# Design review: nanobody variants against a Streptomyces DUF5133 domain-containing protein

Target sequence: MEIANARSPQPPSPPPPGTLLPAPDVLRGHLHHLRAVRRRTLAAPDDPALRAALEDAAYTLCVLMGQRNTHSALIAAEERVAAHRLPPYAAPDGPA

Starting nanobody sequence: EVQLVESGGGLVQAGGSLRLFCAASGFDLGRTLFAWLRQAPGKRREWVAYIFKDIVLGYADSVRDRFTISRDNAKNTVSLQMNSLKPEDTAIYFCAAKELDPENVENLGENFDHWGQGTQVTVSS

The site on this Streptomyces DUF5133 protein had two parts: a helical face bearing target D56, Y59, T60, V63 and L64, and a proline-rich loop including target P11, L20 and P22. The starting nanobody met the helix with its three complementarity-determining regions (CDRs), and the loop with CDR2 and the framework.

All structures and binding effects described here were inferred by computation, and none was measured. Numbering is sequential along each chain and follows no antibody scheme. Swaps were always in the binder, and target residues are labelled as such. Each mutant was compared with the parent sequence, meaning the best design up to that point.

## 1. E103W+E106M

E103W+E106M, both in CDR3, was predicted to be harmless but brought no gain, so the parent sequence stayed. W103 only grazed target R68, as the glutamate had. M106 lay against target Q67 and R68, where E106 had no lasting contact. The binder shifted, and L100 replaced R31 in packing against target Y59, so gains and losses may have cancelled.

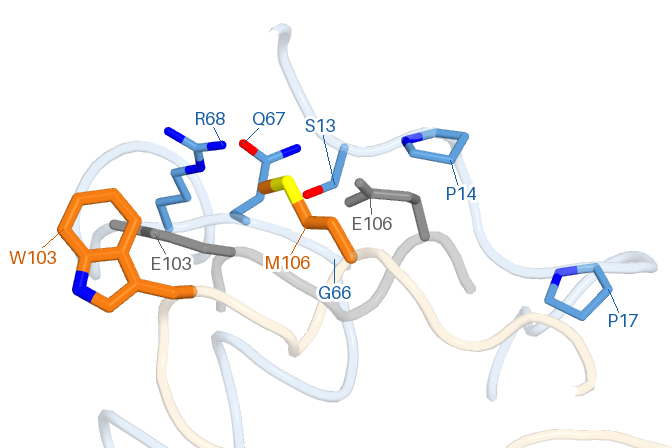
E103W and E106M are shown with target G66, Q67 and R68, with old side chains in gray, new ones in orange and target residues in blue. These views use one predicted model apiece and draw its polar contacts as dashes; the description keeps to bonds found in a majority of the models.

## 2. K53R+E106G

With K53R+E106G, the modelled interaction was essentially unchanged, and neither swap was kept. In CDR2, arginine preserved the lysine's salt bridge to target D56 and hydrogen bond to target T60, as another long, positive side chain could be expected to do. Position 106 had no steady partner before or after, and R31 lost its contact with target Y59.

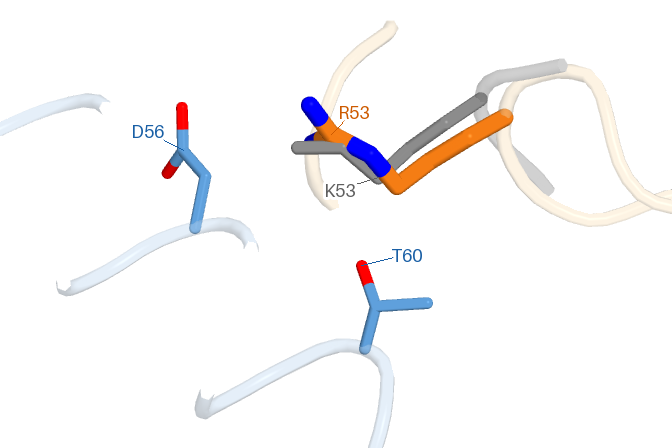
K53R is shown with target D56 and T60.

## 3. E103G

E103G left the score about level and was not carried forward. The binder moved, and a glancing contact with target R68 became an equally faint one with target G66. Since the whole side chain could go at no clear cost, this glutamate probably contributed little.

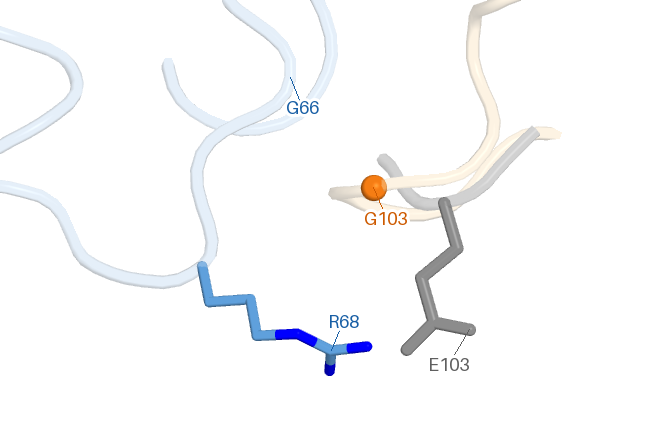
E103G is shown with target G66 and R68.

## 4. L100I

L100I gave a better predicted binder and became the parent sequence. This CDR3 position kept its backbone hydrogen bond to target Y59, while its packing moved from target V63 to Y59. As the binder settled differently, W47 traded target L20 for T19, L57 picked up target L20, and V105 reached target Q67. Isoleucine branches closer to the backbone than leucine, which may have seated CDR3 more favorably.

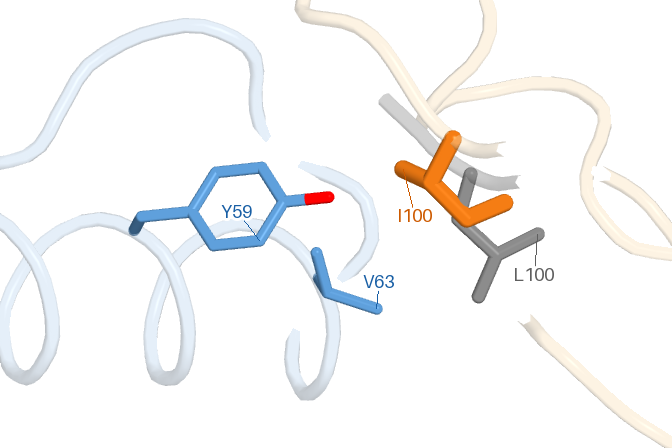
L100I is shown with target Y59 and V63.

## 5. K53Y+I55L

The CDR2 pair K53Y+I55L was predicted to be very harmful and was dropped. In the parent sequence, K53 bonded to target D56 and T60, and I55 rested against target P22, V26 and L64. The mutant could not be placed reliably, so its contacts were unknown. Tyrosine cannot supply the charge for the salt bridge, a plausible cause, although the reshaped side chain at 55 may have contributed.

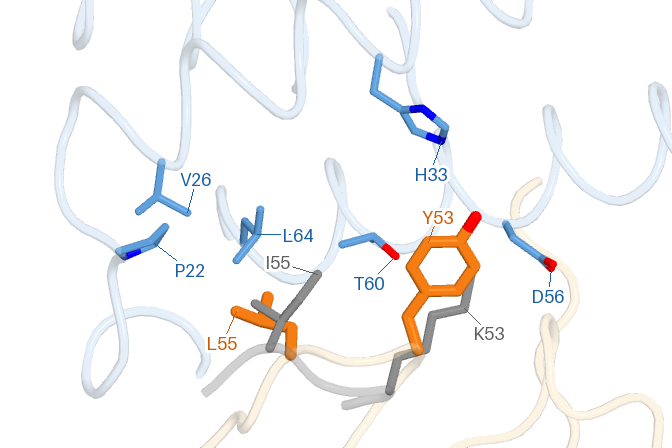
K53Y and I55L are shown with target P22, V26, D56, T60 and L64.

## 6. N107S

N107S made the modelled interaction weaker and was not kept. Neither asparagine nor serine at this CDR3 position held a steady contact with the target, so direct contacts did not explain the result. Elsewhere, R45 and F94 gained target P9, and V105 gained target G66. Meanwhile I55 left target P22, and L57 lost both its packing with target L20 and its backbone hydrogen bond with target L21.

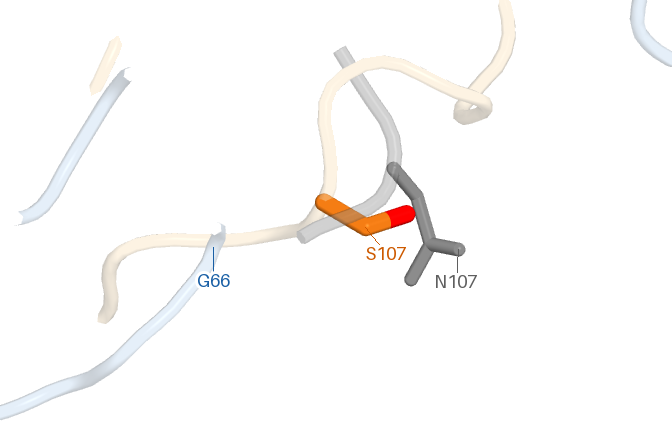
N107S is shown with target G66, the old binder overlaid on the new pose.

## 7. R31M+V105A

R31M+V105A was far inferior by the score, and the parent sequence stood. R31 in CDR1 had leaned on target Y59, while V105 in CDR3 had fitted against target V63, Q67 and R68. No trustworthy arrangement emerged for the mutant. Alanine may have been too small to fill the valine's space, but the two swaps were not tested apart.

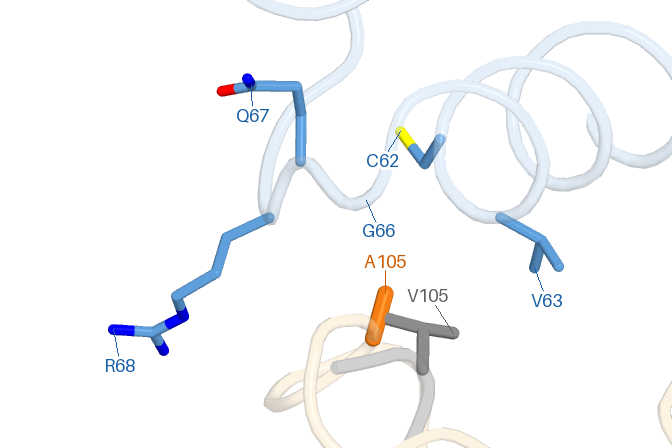
V105A is shown with target V63, G66, Q67 and R68.

## 8. R31Y+V56A

R31Y+V56A was a poorer predicted binder and was set aside. It replaced the arginine beside target Y59 and shortened a CDR2 valine that only brushed target P22. The mutant's position on the target was too uncertain to assign new contacts. Like the previous mutant it lacked R31, which suggested a role for that arginine without establishing one.

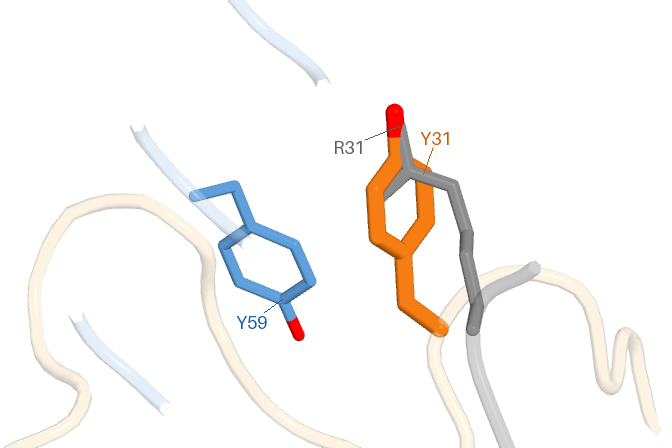
R31Y is shown with target Y59.

## 9. D101T+P102L

D101T+P102L was predicted to be helpful, and both CDR3 swaps joined L100I in the parent sequence. P102 had only skimmed target R68, whereas L102 packed against target C62. Position 101 had no lasting contact in either form. V105 gained target G66, although I55, L57 and I100 lost packing with target P22, L20 and Y59, respectively. The new hydrophobic contact may have helped, as might removing a charge or freeing the backbone from proline.

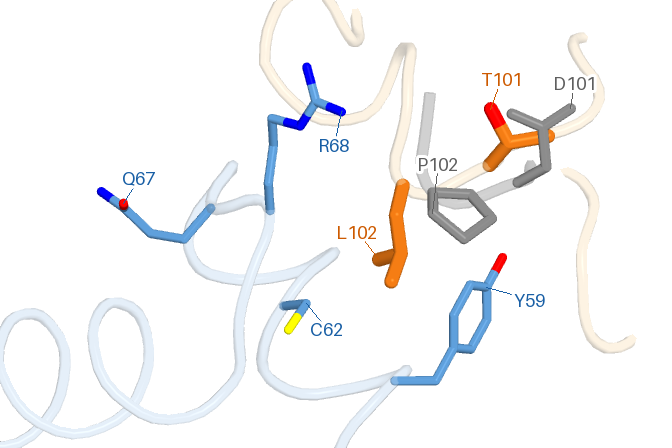
D101T and P102L are shown with target Y59, C62, Q67 and R68.

## 10. K53N+V105Q

The modelled interaction became much weaker with K53N+V105Q, which was rejected. N53 still hydrogen-bonded to target T60, but the salt bridge to target D56 was gone. Q105 kept target V63 and G66 and bonded to the latter's backbone, yet gave up target Q67 and R68. The binder also shifted, breaking three loop contacts: L37 with target P12, W47 with target T19, and the L57 backbone bond with target L21. Neutral amides seemed poor substitutes for the charge at 53, the compact hydrophobe at 105, or both.

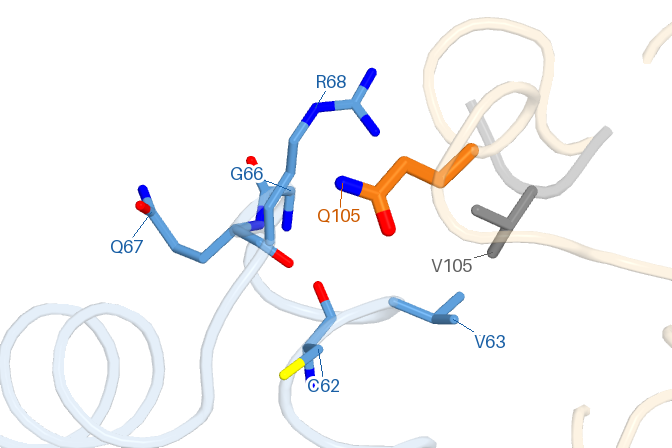
V105Q is shown with target V63, G66, Q67 and R68.

## 11. K53R+E106R

K53R+E106R was predicted to be harmless, without displacing the parent sequence. Arginine again kept the bonds to target D56 and T60, supporting the idea that positive charge was what position 53 needed. E106 by now lay against target R68, and R106 did too, despite bringing like charges together. F52 lost target T60 and L108 lost target V63, at no clear net cost.

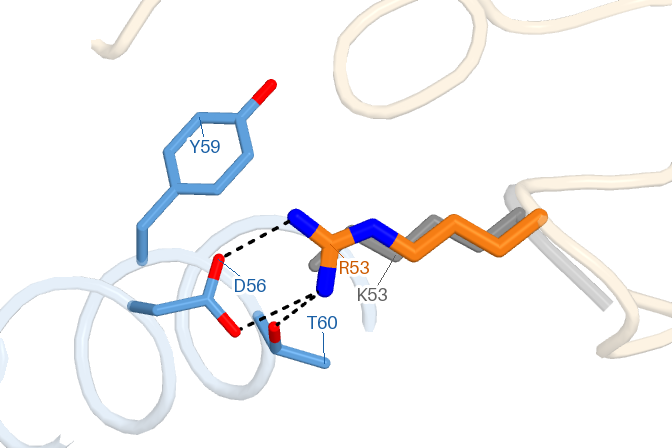
K53R is shown with target D56, Y59 and T60.

## 12. G109K+F112S

By the score, the CDR3 pair G109K+F112S was inferior, and it was discarded. G109 had lightly touched target P14, P15 and L20, whereas lysine only grazed target S13. The binder moved, gaining some contacts but losing those of W47 with target T19, L57 with target L21 and L108 with target V63. Added bulk beside the loop may have displaced it. Position 112 had no steady target contact, though losing its ring could have unsettled CDR3.

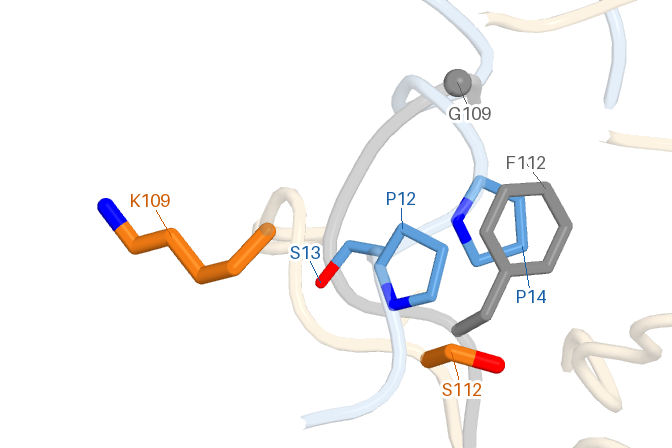
G109K and F112S are shown with target P12, S13 and P14, the old binder overlaid on the new pose.

## 13. I100L+G109Y

I100L+G109Y produced a poorer predicted binder and was not adopted. L100 stayed against target V63 but lacked the backbone hydrogen bond to target Y59. Y109 bonded to the backbone of target L20, yet the binder shifted and lost the same three loop contacts as mutant 10. Because this mutant also undid the favorable L100I, the tyrosine could not be blamed alone.

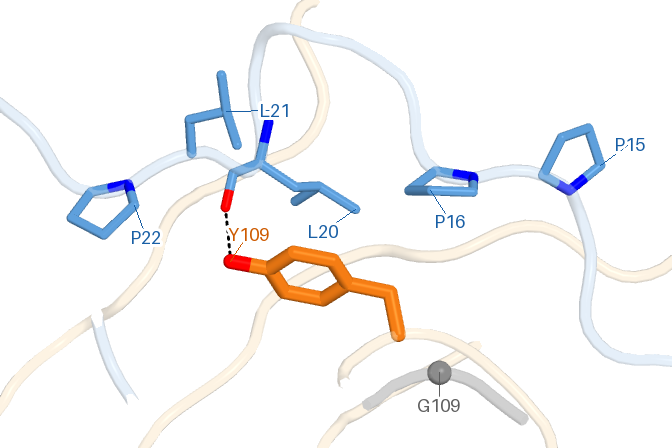
G109Y is shown with target P15, P16, L20, L21 and P22.

## 14. L33I+G109W

L33I+G109W was predicted to be harmful, leaving the parent sequence in place. In CDR1, I33 just reached target V63, where leucine had no steady contact. W109 lay against target P16 and L20, but the binder moved and those three loop contacts broke again. Every large residue tried at 109 had coincided with loss of the backbone bond to target L21, suggesting that glycine let the loop lie properly.

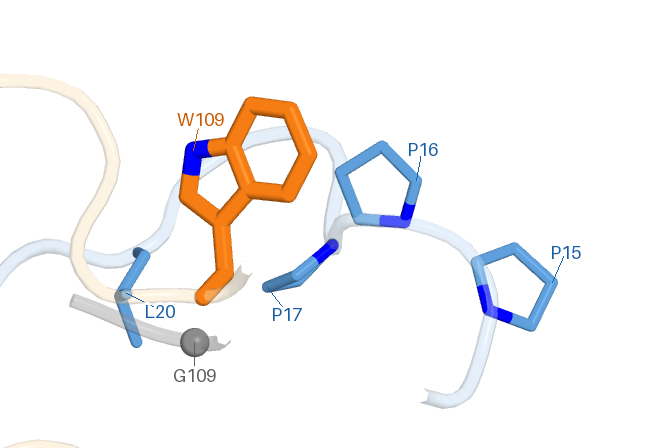
G109W is shown with target P15, P16, P17 and L20.

## 15. Y50R+I100Y

Y50R+I100Y weakened the modelled interaction and was dropped. Y50 in CDR2 had covered target P15 and L20; arginine kept the leucine and bonded to its backbone, but lost the proline. Y100 retained the isoleucine's contacts with target Y59 and V63. In the shifted complex, L37, W47 and F52 lost target P12, T19 and Y59, respectively. Aromatic rings pair well with proline, so removing one may have hurt, as may the extra bulk at 100.

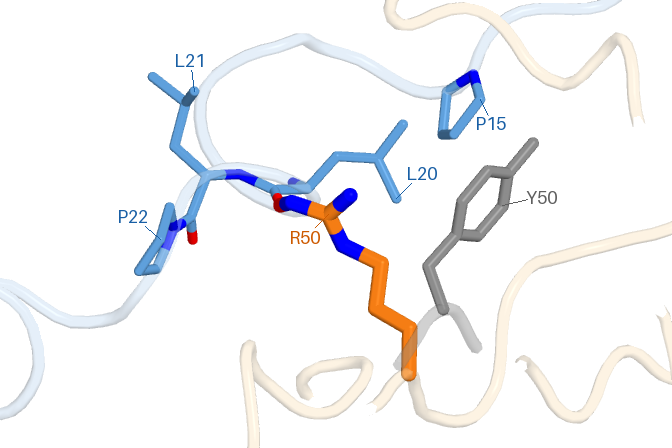
Y50R is shown with target P15, L20, L21 and P22.

## 16. L57V+L108Y

L57V+L108Y was neither a better nor a poorer predicted binder, and was not retained. In CDR2, V57 lost the backbone hydrogen bond with target L21 and made only faint contacts with target L20, L21, P22 and L64. In CDR3, Y108 kept the packing against target V63 and added a hydrogen bond to its backbone. One change may have offset the other.

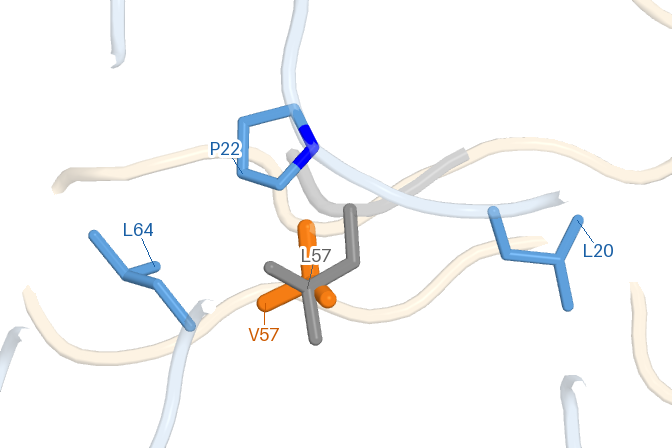
L57V is shown with target L20, P22 and L64.

## 17. I55Y+L108R

With I55Y+L108R the modelled interaction grew much stronger, and both swaps entered the parent sequence. I55 had packed only against target L64, while Y55 spanned target V26, H30, T60 and L64 and hydrogen-bonded to the histidine. L108 had rested on target V63, while R108 lay along target L20, V63 and G66 and bonded to the backbones of target L20, V63 and L64. Framework R44 and R45 gained target P11 and P12, respectively, and L57 gained target P22.

Both new side chains combined reach with hydrogen bonding. Arginine can donate to several backbone carbonyls at once, and here it appeared to tie the target's loop to the end of the helix. Each swap's share of the gain was unresolved.

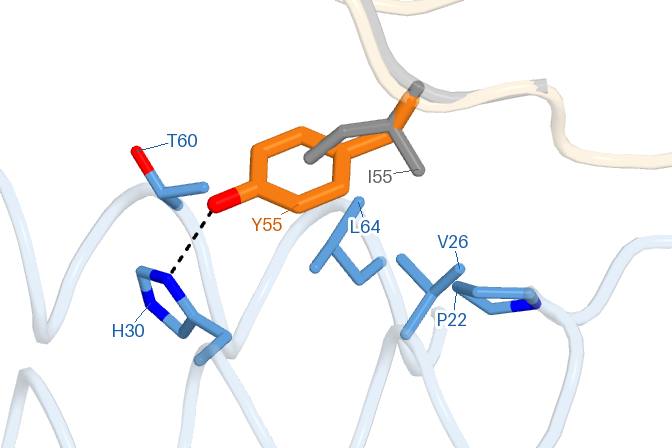
I55Y is shown with target P22, V26, H30, T60 and L64.

## 18. E103A+R108L

E103A+R108L was a far poorer predicted binder and was rejected. A103 grazed target R68 just as the glutamate had. L108 still touched target L20 and made a backbone bond with target G18, but the arginine's hydrogen bonds were gone. The binder shifted, and L37 and R44 lost contacts along target P11 to S13. Since position 103 had tolerated earlier swaps, losing R108 was the likelier cause.

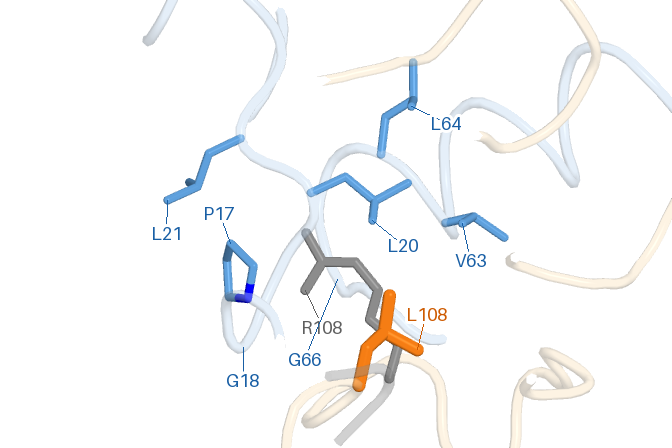
R108L is shown with target G18, L20, V63, L64 and G66.

## The final design and what the predictions favored

The best design was mutant 17, carrying I55Y+L100I+D101T+P102L+L108R. It was a far better predicted binder than the start, and its interface was modelled with confidence.

Final sequence: EVQLVESGGGLVQAGGSLRLFCAASGFDLGRTLFAWLRQAPGKRREWVAYIFKDYVLGYADSVRDRFTISRDNAKNTVSLQMNSLKPEDTAIYFCAAKEITLENVENRGENFDHWGQGTQVTVSS

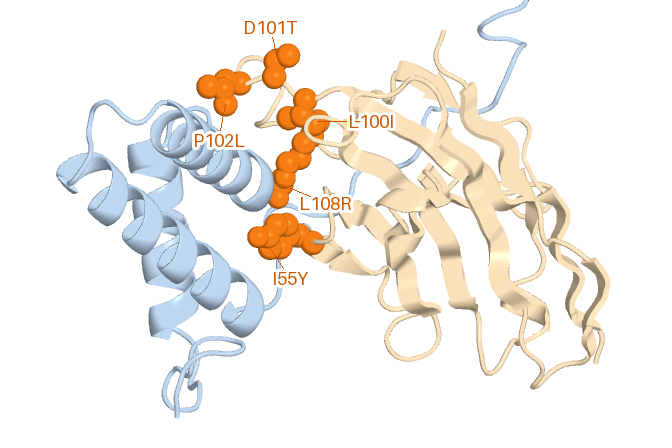
The final complex is shown with the target in pale blue, the binder in pale orange and side chains that differ from the start as orange spheres.

On the helical face, the predictions favored hydrophobic cover with a charge alongside. F52, I100, L102 and V105 covered the patch around target Y59, C62 and V63, with R31 also against target Y59. Lysine or arginine at 53 paired with target D56, and tyrosine at 55 extended the interface to target V26 and H30.

Along the proline-rich loop, they favored aromatic W47 and Y50 against target P15 and L20, and backbone pairing between L57 and target L21. Framework L37, R44, R45 and W115 held target Q10 to S13. Arginine at 108 linked the two parts of the site through the target's backbone.

The predictions went against mutants with a neutral residue at 53, alanine or glutamine at 105, bulk at 109, serine at 107, or replacements of R31, Y50 or R108. Most of that evidence came from paired swaps, so it was less firm for any one position. Positions 103 and 106 appeared tolerant, while new contacts seldom paid off when the binder gave up its hold on the loop to make them.